Side-chain changes in a minibinder directed at an ABM domain-containing protein

The target is an ABM domain-containing protein from Actinomycetota, or possibly one domain of it: MLVVTRFVVEDPAGFPERAHAALGALAACPGYLRGSLGRAYDDPAHWTILTEWASVGAYRRALSNFDVKMHATPLLAQSLDEPSAFEELAVVAPGGELTVTASDRA

The starting binder has 67 residues: SKYPISYRGFEIFFGDDENLSDEKLRRYKKLFMEIFGDEVKDVIKSFEDFKKFVKEMFKEVKEYRKQ

Structure prediction before any mutation:
């Protein structure tokens, strides 16, 4: 499960610190795999938080965690209103084999 | 929806937290109003308003996701 949230940040003062706290709360949850804070190279107002989860269920349970609601949800709620949670349907490591998974969408 | 909160915003806050006790919902309302209060203060003024909001939004989001 990939979660991609994008932000438009006109005044970045304090934003990295809020993102660090959000990632810290998320990273403490069962099923968290990895995450990062990114900033667009060509547009310094655009930022992203990328997280990867073992399953959609793990991600949804993380959103139920109260430390996540306190330290991550306020920031995530300010992200652009667009689809953010994605099934991983194809994955390949450097020089590795392609792994393909059928979508659960019915 | 009659509520000025997106389905995505609702889902980000509530996750899988359907059918919570009143005690938990009161704690959730406090934090929810800190995050979204400016958007919903004219529609959600009491705990009973909040309970109705949560029930209706879970129903709406479920129907939206079936499409």
């Amino acid at each position: 499960m990939l979660v991609v949230t994008r932000f438009v940040v006109e005044d970045p003062a304090g934003f990295p610190e809020r993102a660090h706290a959000a990632l810290g709360a998320l990273a403490a949850c069962p099923g968290y795999l990895r995450g990062s804070l990114g900033r667009a190279y060509d547009d310094p107002a655009h930022w992203t938080i990328l997280t990867e989860w073992a399953s959609v269920g793990a991600y949804r349970r993380a959103l139920s965690n109260f430390d996540v609601k306190m330290h991550a949800t306020p920031l995530l709620a300010q992200s652009l209103d667009e689809p953010s949670a994605f099934e991983e349907l194809a994955v390949v490591a450097p020089g590795g084999e392609l792994t393909v998974t059928a979508s659960d969408r019915a | 929806s009659k509520y000025p909160i997106s389905y995505r915003g609702f889902e980000i806050f509530f996750g899988d937290d359907e059918n919570l006790s009143d005690e938990k919902l009161r704690r959730y309302k406090k934090l929810f109003m800190e995050i979204f209060g400016d958007e919903v203060k004219d529609v959600i003024k009491s705990f009973e308003d909040f309970k109705k909001f949560v029930k209706e939004m879970f129903k709406e989001v479920k129907e939206y996701r079936k499409q």

The site is a largely helical stretch of the target, from R60 to A77, and the loop that follows. The binder's first helix meets target K69, T73, L76 and this loop, its second helix lies against target F66, K69, M70, P74 and A77, and the connecting segment reaches target R60 and S64. All structures and shifts in binding are computed from modelled interfaces, not measured. Each design derives from the parent sequence, the best one so far.

The first design combines L31I and K41E. Binder L31 rests against target F66, K69 and M70, while K41 has no stable partner. The predicted grip on the target is looser than before, and no reliable bound arrangement emerges. Branching nearer the backbone may fit this patch poorly, although the charge reversal could also contribute.

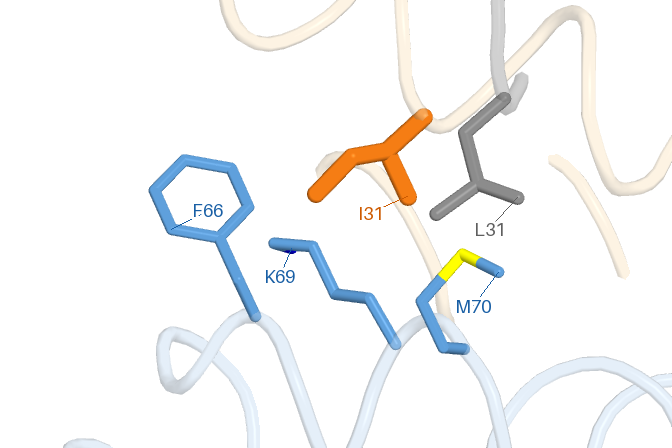
L31I beside target F66, K69 and M70, with the old side chain gray, the new one orange and target residues blue. Here and below, any dashes link polar atoms that lie close in one sampled model; a bond that most other predictions lack is treated as absent in the text.

R8V and D17E alter polar contacts. Binder R8 hydrogen-bonds to target S79 and the backbone of L80 and E82, while D17 bonds to target S64 and pairs with K69. Calculations indicate that the changes strongly disfavor complex formation, leaving the binder's placement uncertain. Valine cannot supply arginine's hydrogen bonds, and glutamate may be too long for aspartate's partners.

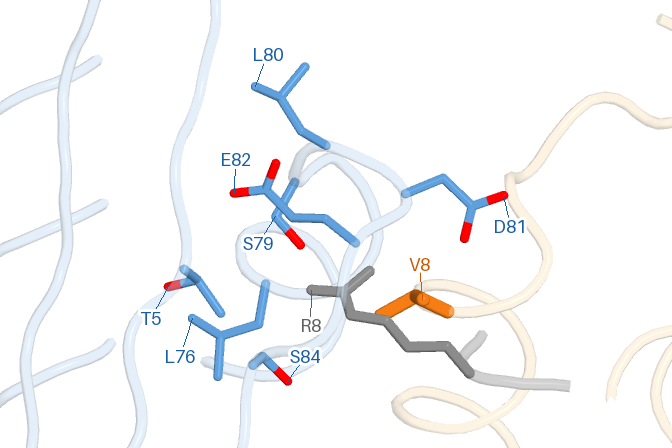
R8V near target S79, L80, D81 and E82.

R8A removes the same arginine, alongside G15S at a loop glycine that grazes target R60, L63 and S64. The binder's modelled hold is weaker. No dependable complex is available to inspect, but alanine is presumably too short to reach the target loop.

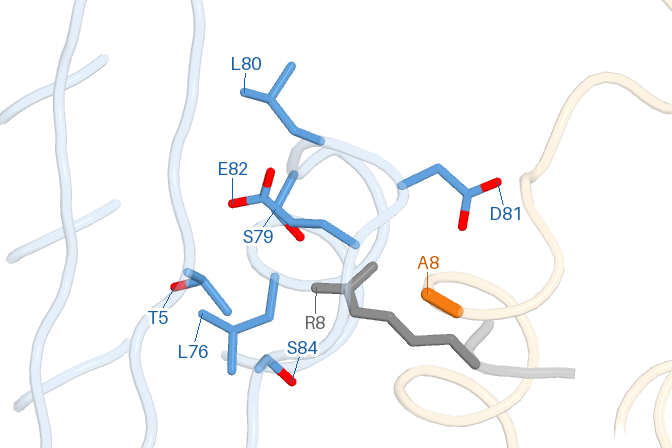
R8A and the target loop around S79 and E82.

R8L is paired with D16T, where the binder's aspartate leans on target R60 and bonds through its backbone to target S64. The expected grip is looser, with no settled binding geometry. Leucine offers bulk without hydrogen-bond donors, and threonine removes a negative charge near a target arginine, so either could be responsible.

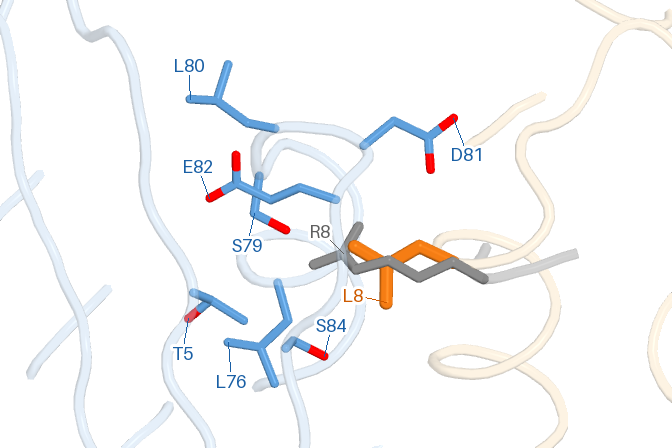
R8L with target L76, S79, L80 and E82.

F14N and D16N replace that aspartate and a binder phenylalanine that only brushes target S64 and K69. Complex formation is computed to be strongly disfavored, and the new contacts cannot be assigned. Since F14 contributes little directly, it may instead support the binder's fold, though the lost charge could also matter.

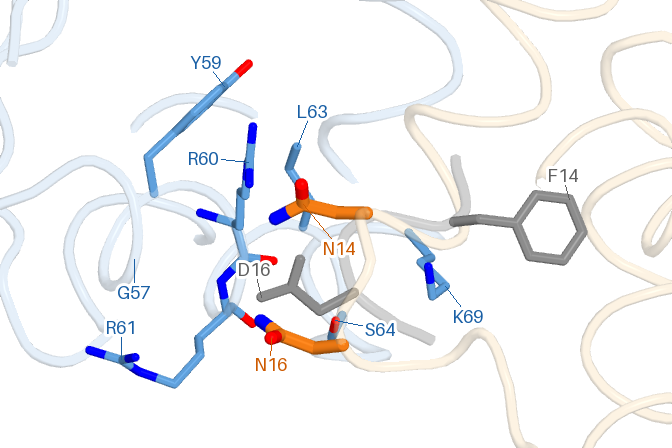
F14N and D16N laid onto the parent's pose, near target R60, S64 and K69.

F13V accompanies another change to the aspartate, D16L. Binder F13 lies against target T73, and its backbone bonds to target K69. The predicted hold is weaker and the binding mode unresolved. Valine probably covers less of the target helix, while leucine offers no charge to complement target R60.

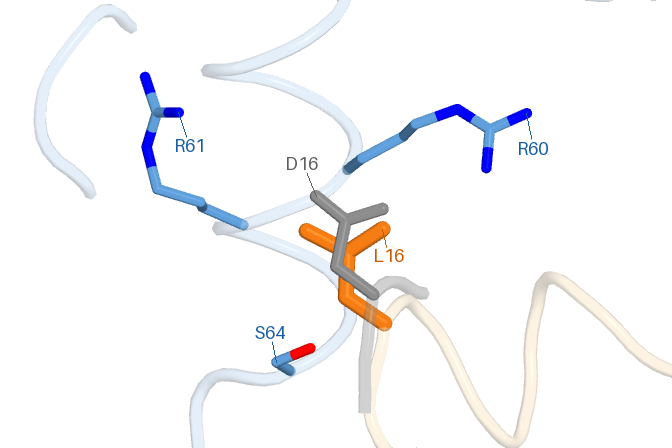
D16L beside target R60, R61 and S64.

R27I and Y28P change second-helix neighbors that both touch target F66, with Y28 also meeting target K69. The modelled grip is far looser, and no trustworthy complex results. Proline lacks the amide hydrogen needed within a helix, so distortion is a plausible cause.

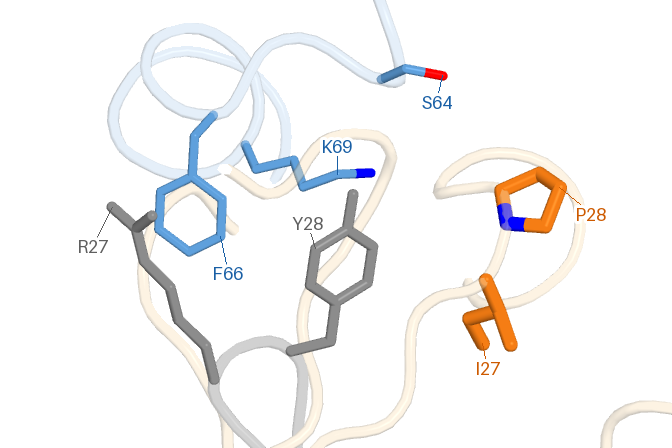
R27I and Y28P superposed on the parent's pose, with target S64, F66 and K69.

I12R and D17L replace the binder's nonpolar contact with target L76 and its salt bridge to target K69. Calculations indicate that the pair strongly disfavors association, without defining a bound structure. Both changes appear chemically mismatched, putting a charge against a leucine and a hydrocarbon beside a lysine.

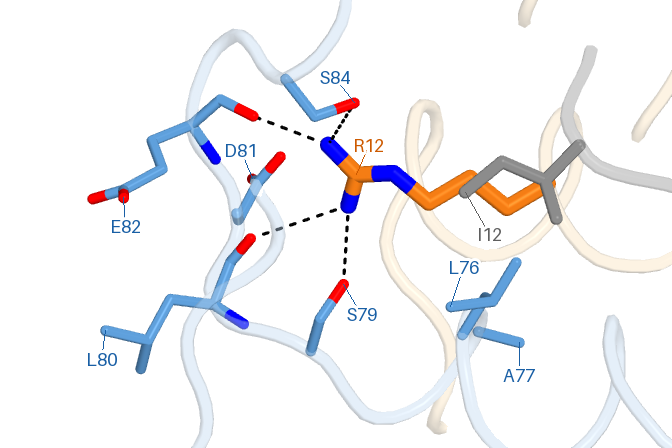
I12R near target L76, A77 and S79.

R8E with D16L revisits the binder residues that meet the target loop and target R60, respectively. The expected hold is much weaker, and the binder cannot be placed reliably. Glutamate cannot donate arginine's hydrogen bonds and may be repelled by target D81 and E82.

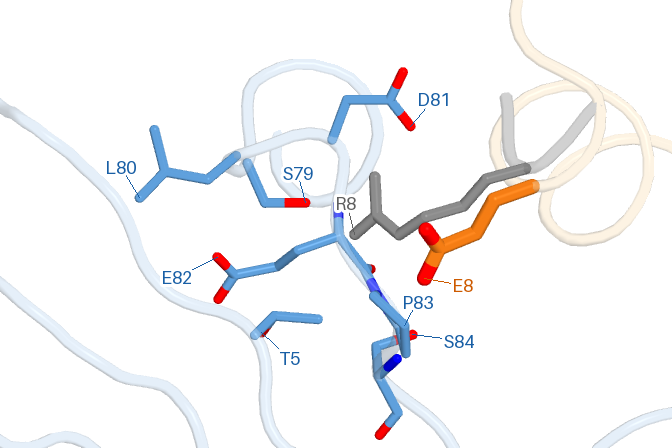
R8E overlaid on the parent's pose, beside target S79, D81 and E82.

R27F and F36P change the binder residues resting on target F66 and A77, respectively. The predicted grip is looser, with no clear docking arrangement, so the starting sequence remains the parent. Any benefit of an aromatic partner for target F66 may be outweighed by proline disturbing the helix and removing a ring.

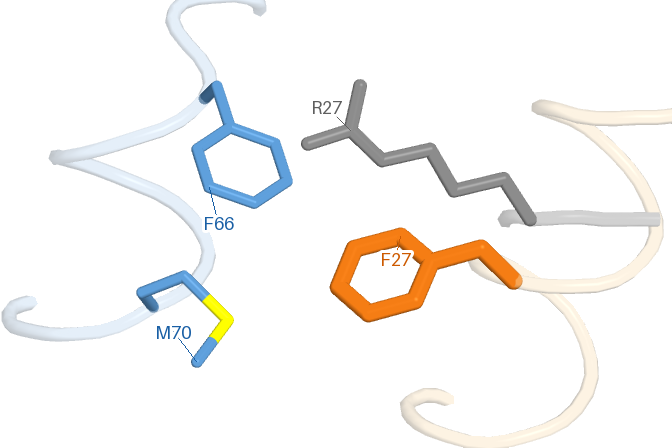
R27F beside target F66 and M70.

G9K and F36Y replace a first-helix glycine with no lasting target contact and the phenylalanine on target A77. Calculations indicate that they strongly favor complex formation, and both enter the parent sequence. Binder K9 forms a salt bridge with target D81, while Y36 keeps the contact with A77. Elsewhere, binder F13 settles against target K69, and the backbones of binder F14 and D16 bond to target S64 and R60, respectively, although D17 loses a hydrogen bond to target S64. Lysine plausibly complements the acidic loop and steadies the helix, but its contribution cannot be separated from tyrosine's.

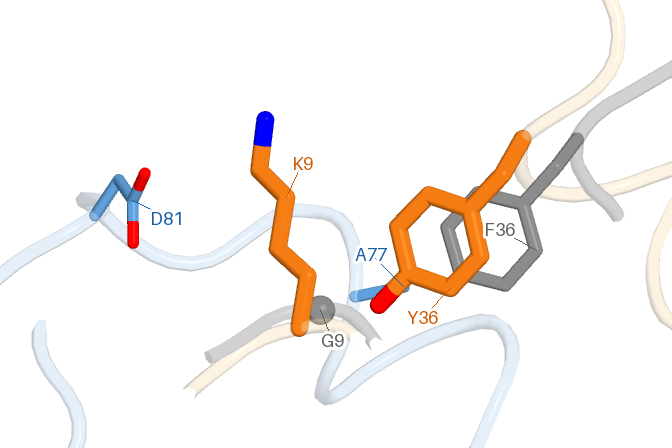
G9K and F36Y with target D81 and A77.

M33I and E39K affect second-helix residues that do not consistently reach the target. The modelled hold is essentially unchanged, and the parent is retained. Neither new side chain engages the target, which probably explains the tolerance. Binder K9 gains a hydrogen bond to the backbone of target A77, while D16 loses its backbone bond to target R60.

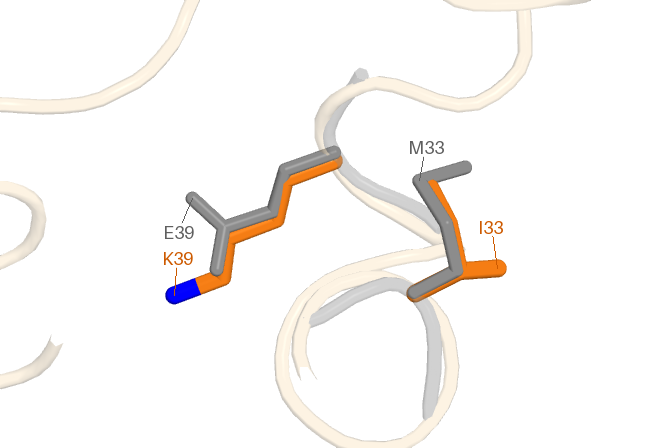
M33I and E39K, with no target residue close enough to draw.

G15I and R65Y replace the loop glycine and a third-helix arginine, which touches the like-charged target R60 and bonds through its backbone to target R105. The computed grip is looser. Binder I15 now contacts target R60, L63 and S64, but Y65 has no stable partner. The backbone bonds from binder F14 to target S64 and from D16 to target R60 disappear, although D16 gains a salt bridge there. Glycine may permit a loop shape worth more than the added packing, or the contacts of R65 may be missed.

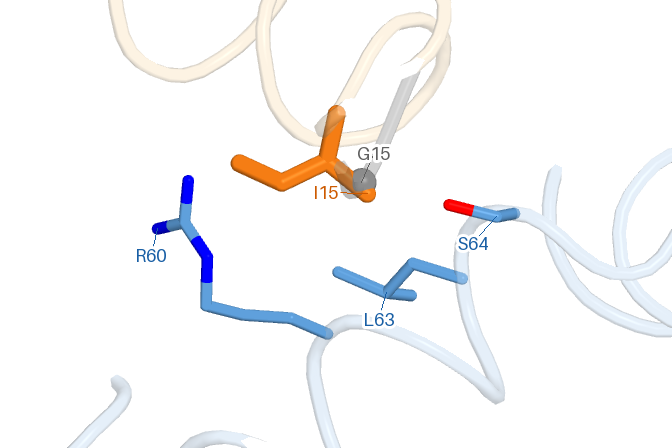
G15I beside target R60, L63 and S64.

Y28D and I35H change the binder tyrosine on target F66 and K69 and the isoleucine on target P74. Association is predicted to be strongly disfavored. Binder D28 retains only target K69, and although H35 still meets target P74, neighboring Y36 loses target A77. The more polar histidine may unsettle this nonpolar patch, but the lost tyrosine ring could also count.

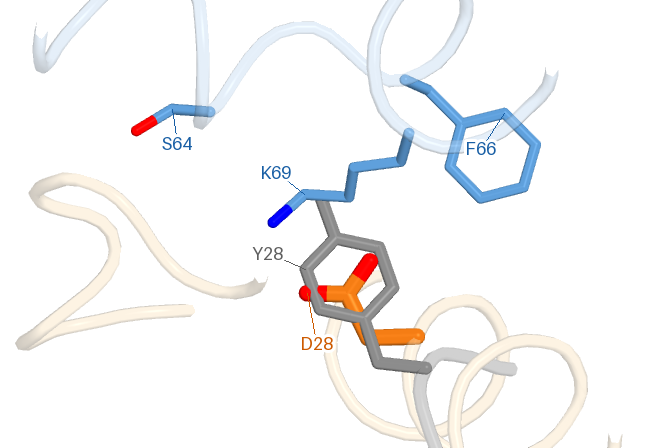
Y28D near target S64, F66 and K69.

Y28D is next combined with Y64R, at a binder tyrosine that only skims target R105. The predicted hold is stronger, and this design becomes the parent sequence. Binder D28 again touches only target K69, R64 remains marginal, and I12 regains contact with target L76. Aspartate may suit the nearby lysine, but the contacts do not clearly explain the gain. The comparison suggests that I35H was the preceding design's main liability, unless Y64R compensates substantially here.

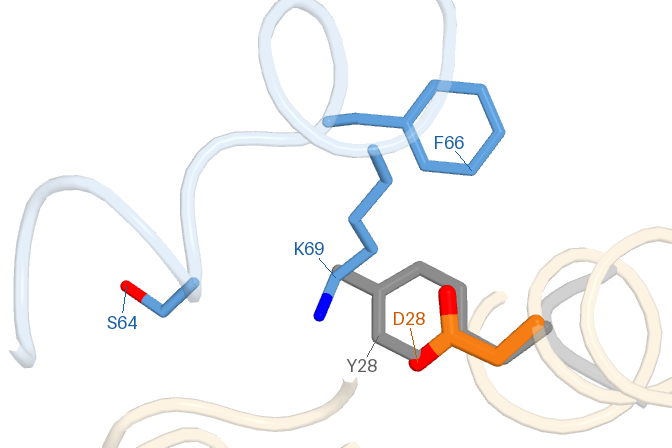
Y28D, as combined with Y64R, beside target S64, F66 and K69.

S6A and F13I replace a binder serine hydrogen-bonded to target D81 and the ring lying on target K69 and T73. The expected grip is looser. Binder A6 hardly reaches its former partner, and I13 keeps the backbone bond to target K69 but loses the packing there. Binder R8 also loses its bonds to target S79, L80 and E82, which new contacts from R8 and K9 apparently fail to offset.

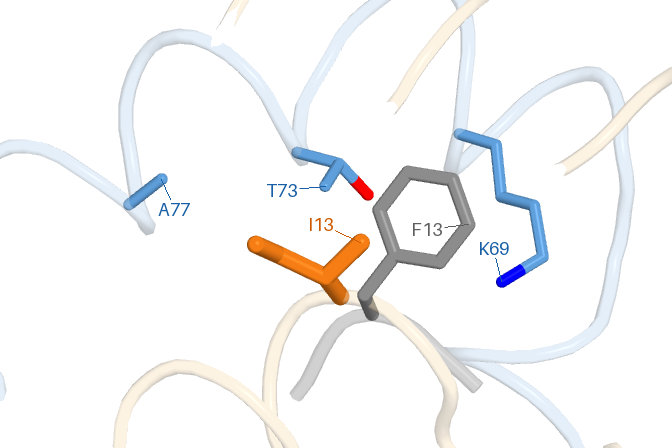
F13I with target K69, T73 and A77.

D17T and L31E alter the binder aspartate that meets target S64 and K69 and the leucine on target K69 and M70. Calculations indicate that they strongly disfavor complex formation. Binder T17 disengages, E31 lies against target F66, and F13 loses its backbone bond to target K69. Binder D28 picks up a salt bridge to that lysine, but this probably cannot repay the lost pairing and a charge placed on a hydrophobic surface.

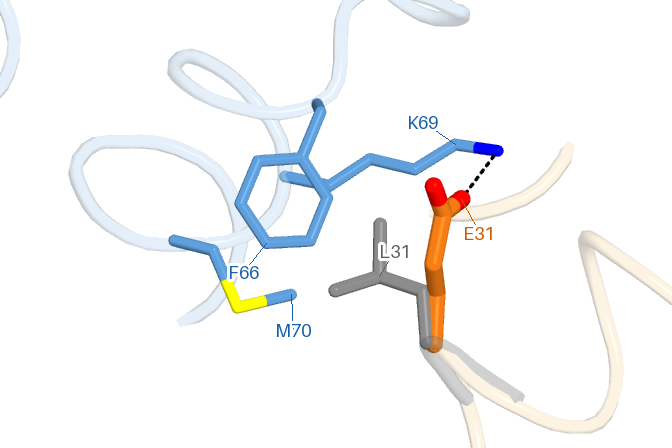
L31E near target F66, K69 and M70, with the parent binder laid onto the new pose.

The best design overall carries G9K, Y28D, F36Y and Y64R. Its interface is modelled with confidence, and its predicted binding is far better than that of the starting sequence: SKYPISYRKFEIFFGDDENLSDEKLRRDKKLFMEIYGDEVKDVIKSFEDFKKFVKEMFKEVKERRKQ

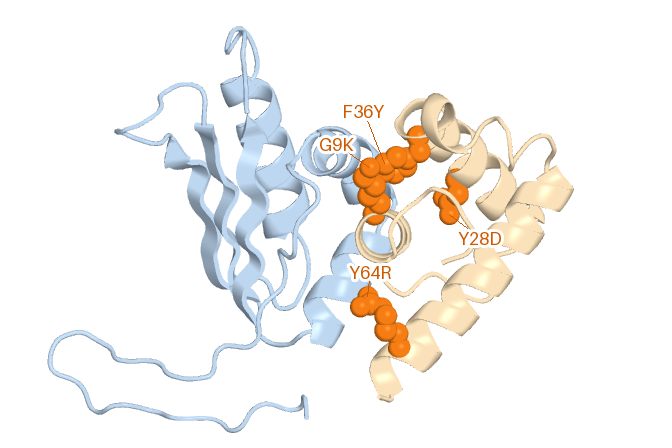
The final complex, with the target pale blue, the binder pale orange and side chains that differ from the start as orange spheres.

Because the changes come in pairs, preferences at single positions are inferences. Facing the target's acidic loop, the predictions favor hydrogen-bond donors and positive charge: binder R8, supported by S6 and perhaps K9, whose salt bridge does not persist in the final model. Along the helical surface they favor nonpolar or aromatic side chains at binder I12, F13, L31, I35 and Y36. Near target R60, S64 and K69 they favor a small G15 followed by acidic D16 and D17, and they accept aspartate at binder position 28. They argue against replacing binder R8, neutralizing the loop aspartates, putting proline in the second helix, or placing charged or polar side chains at binder positions 12, 14, 31 and 35.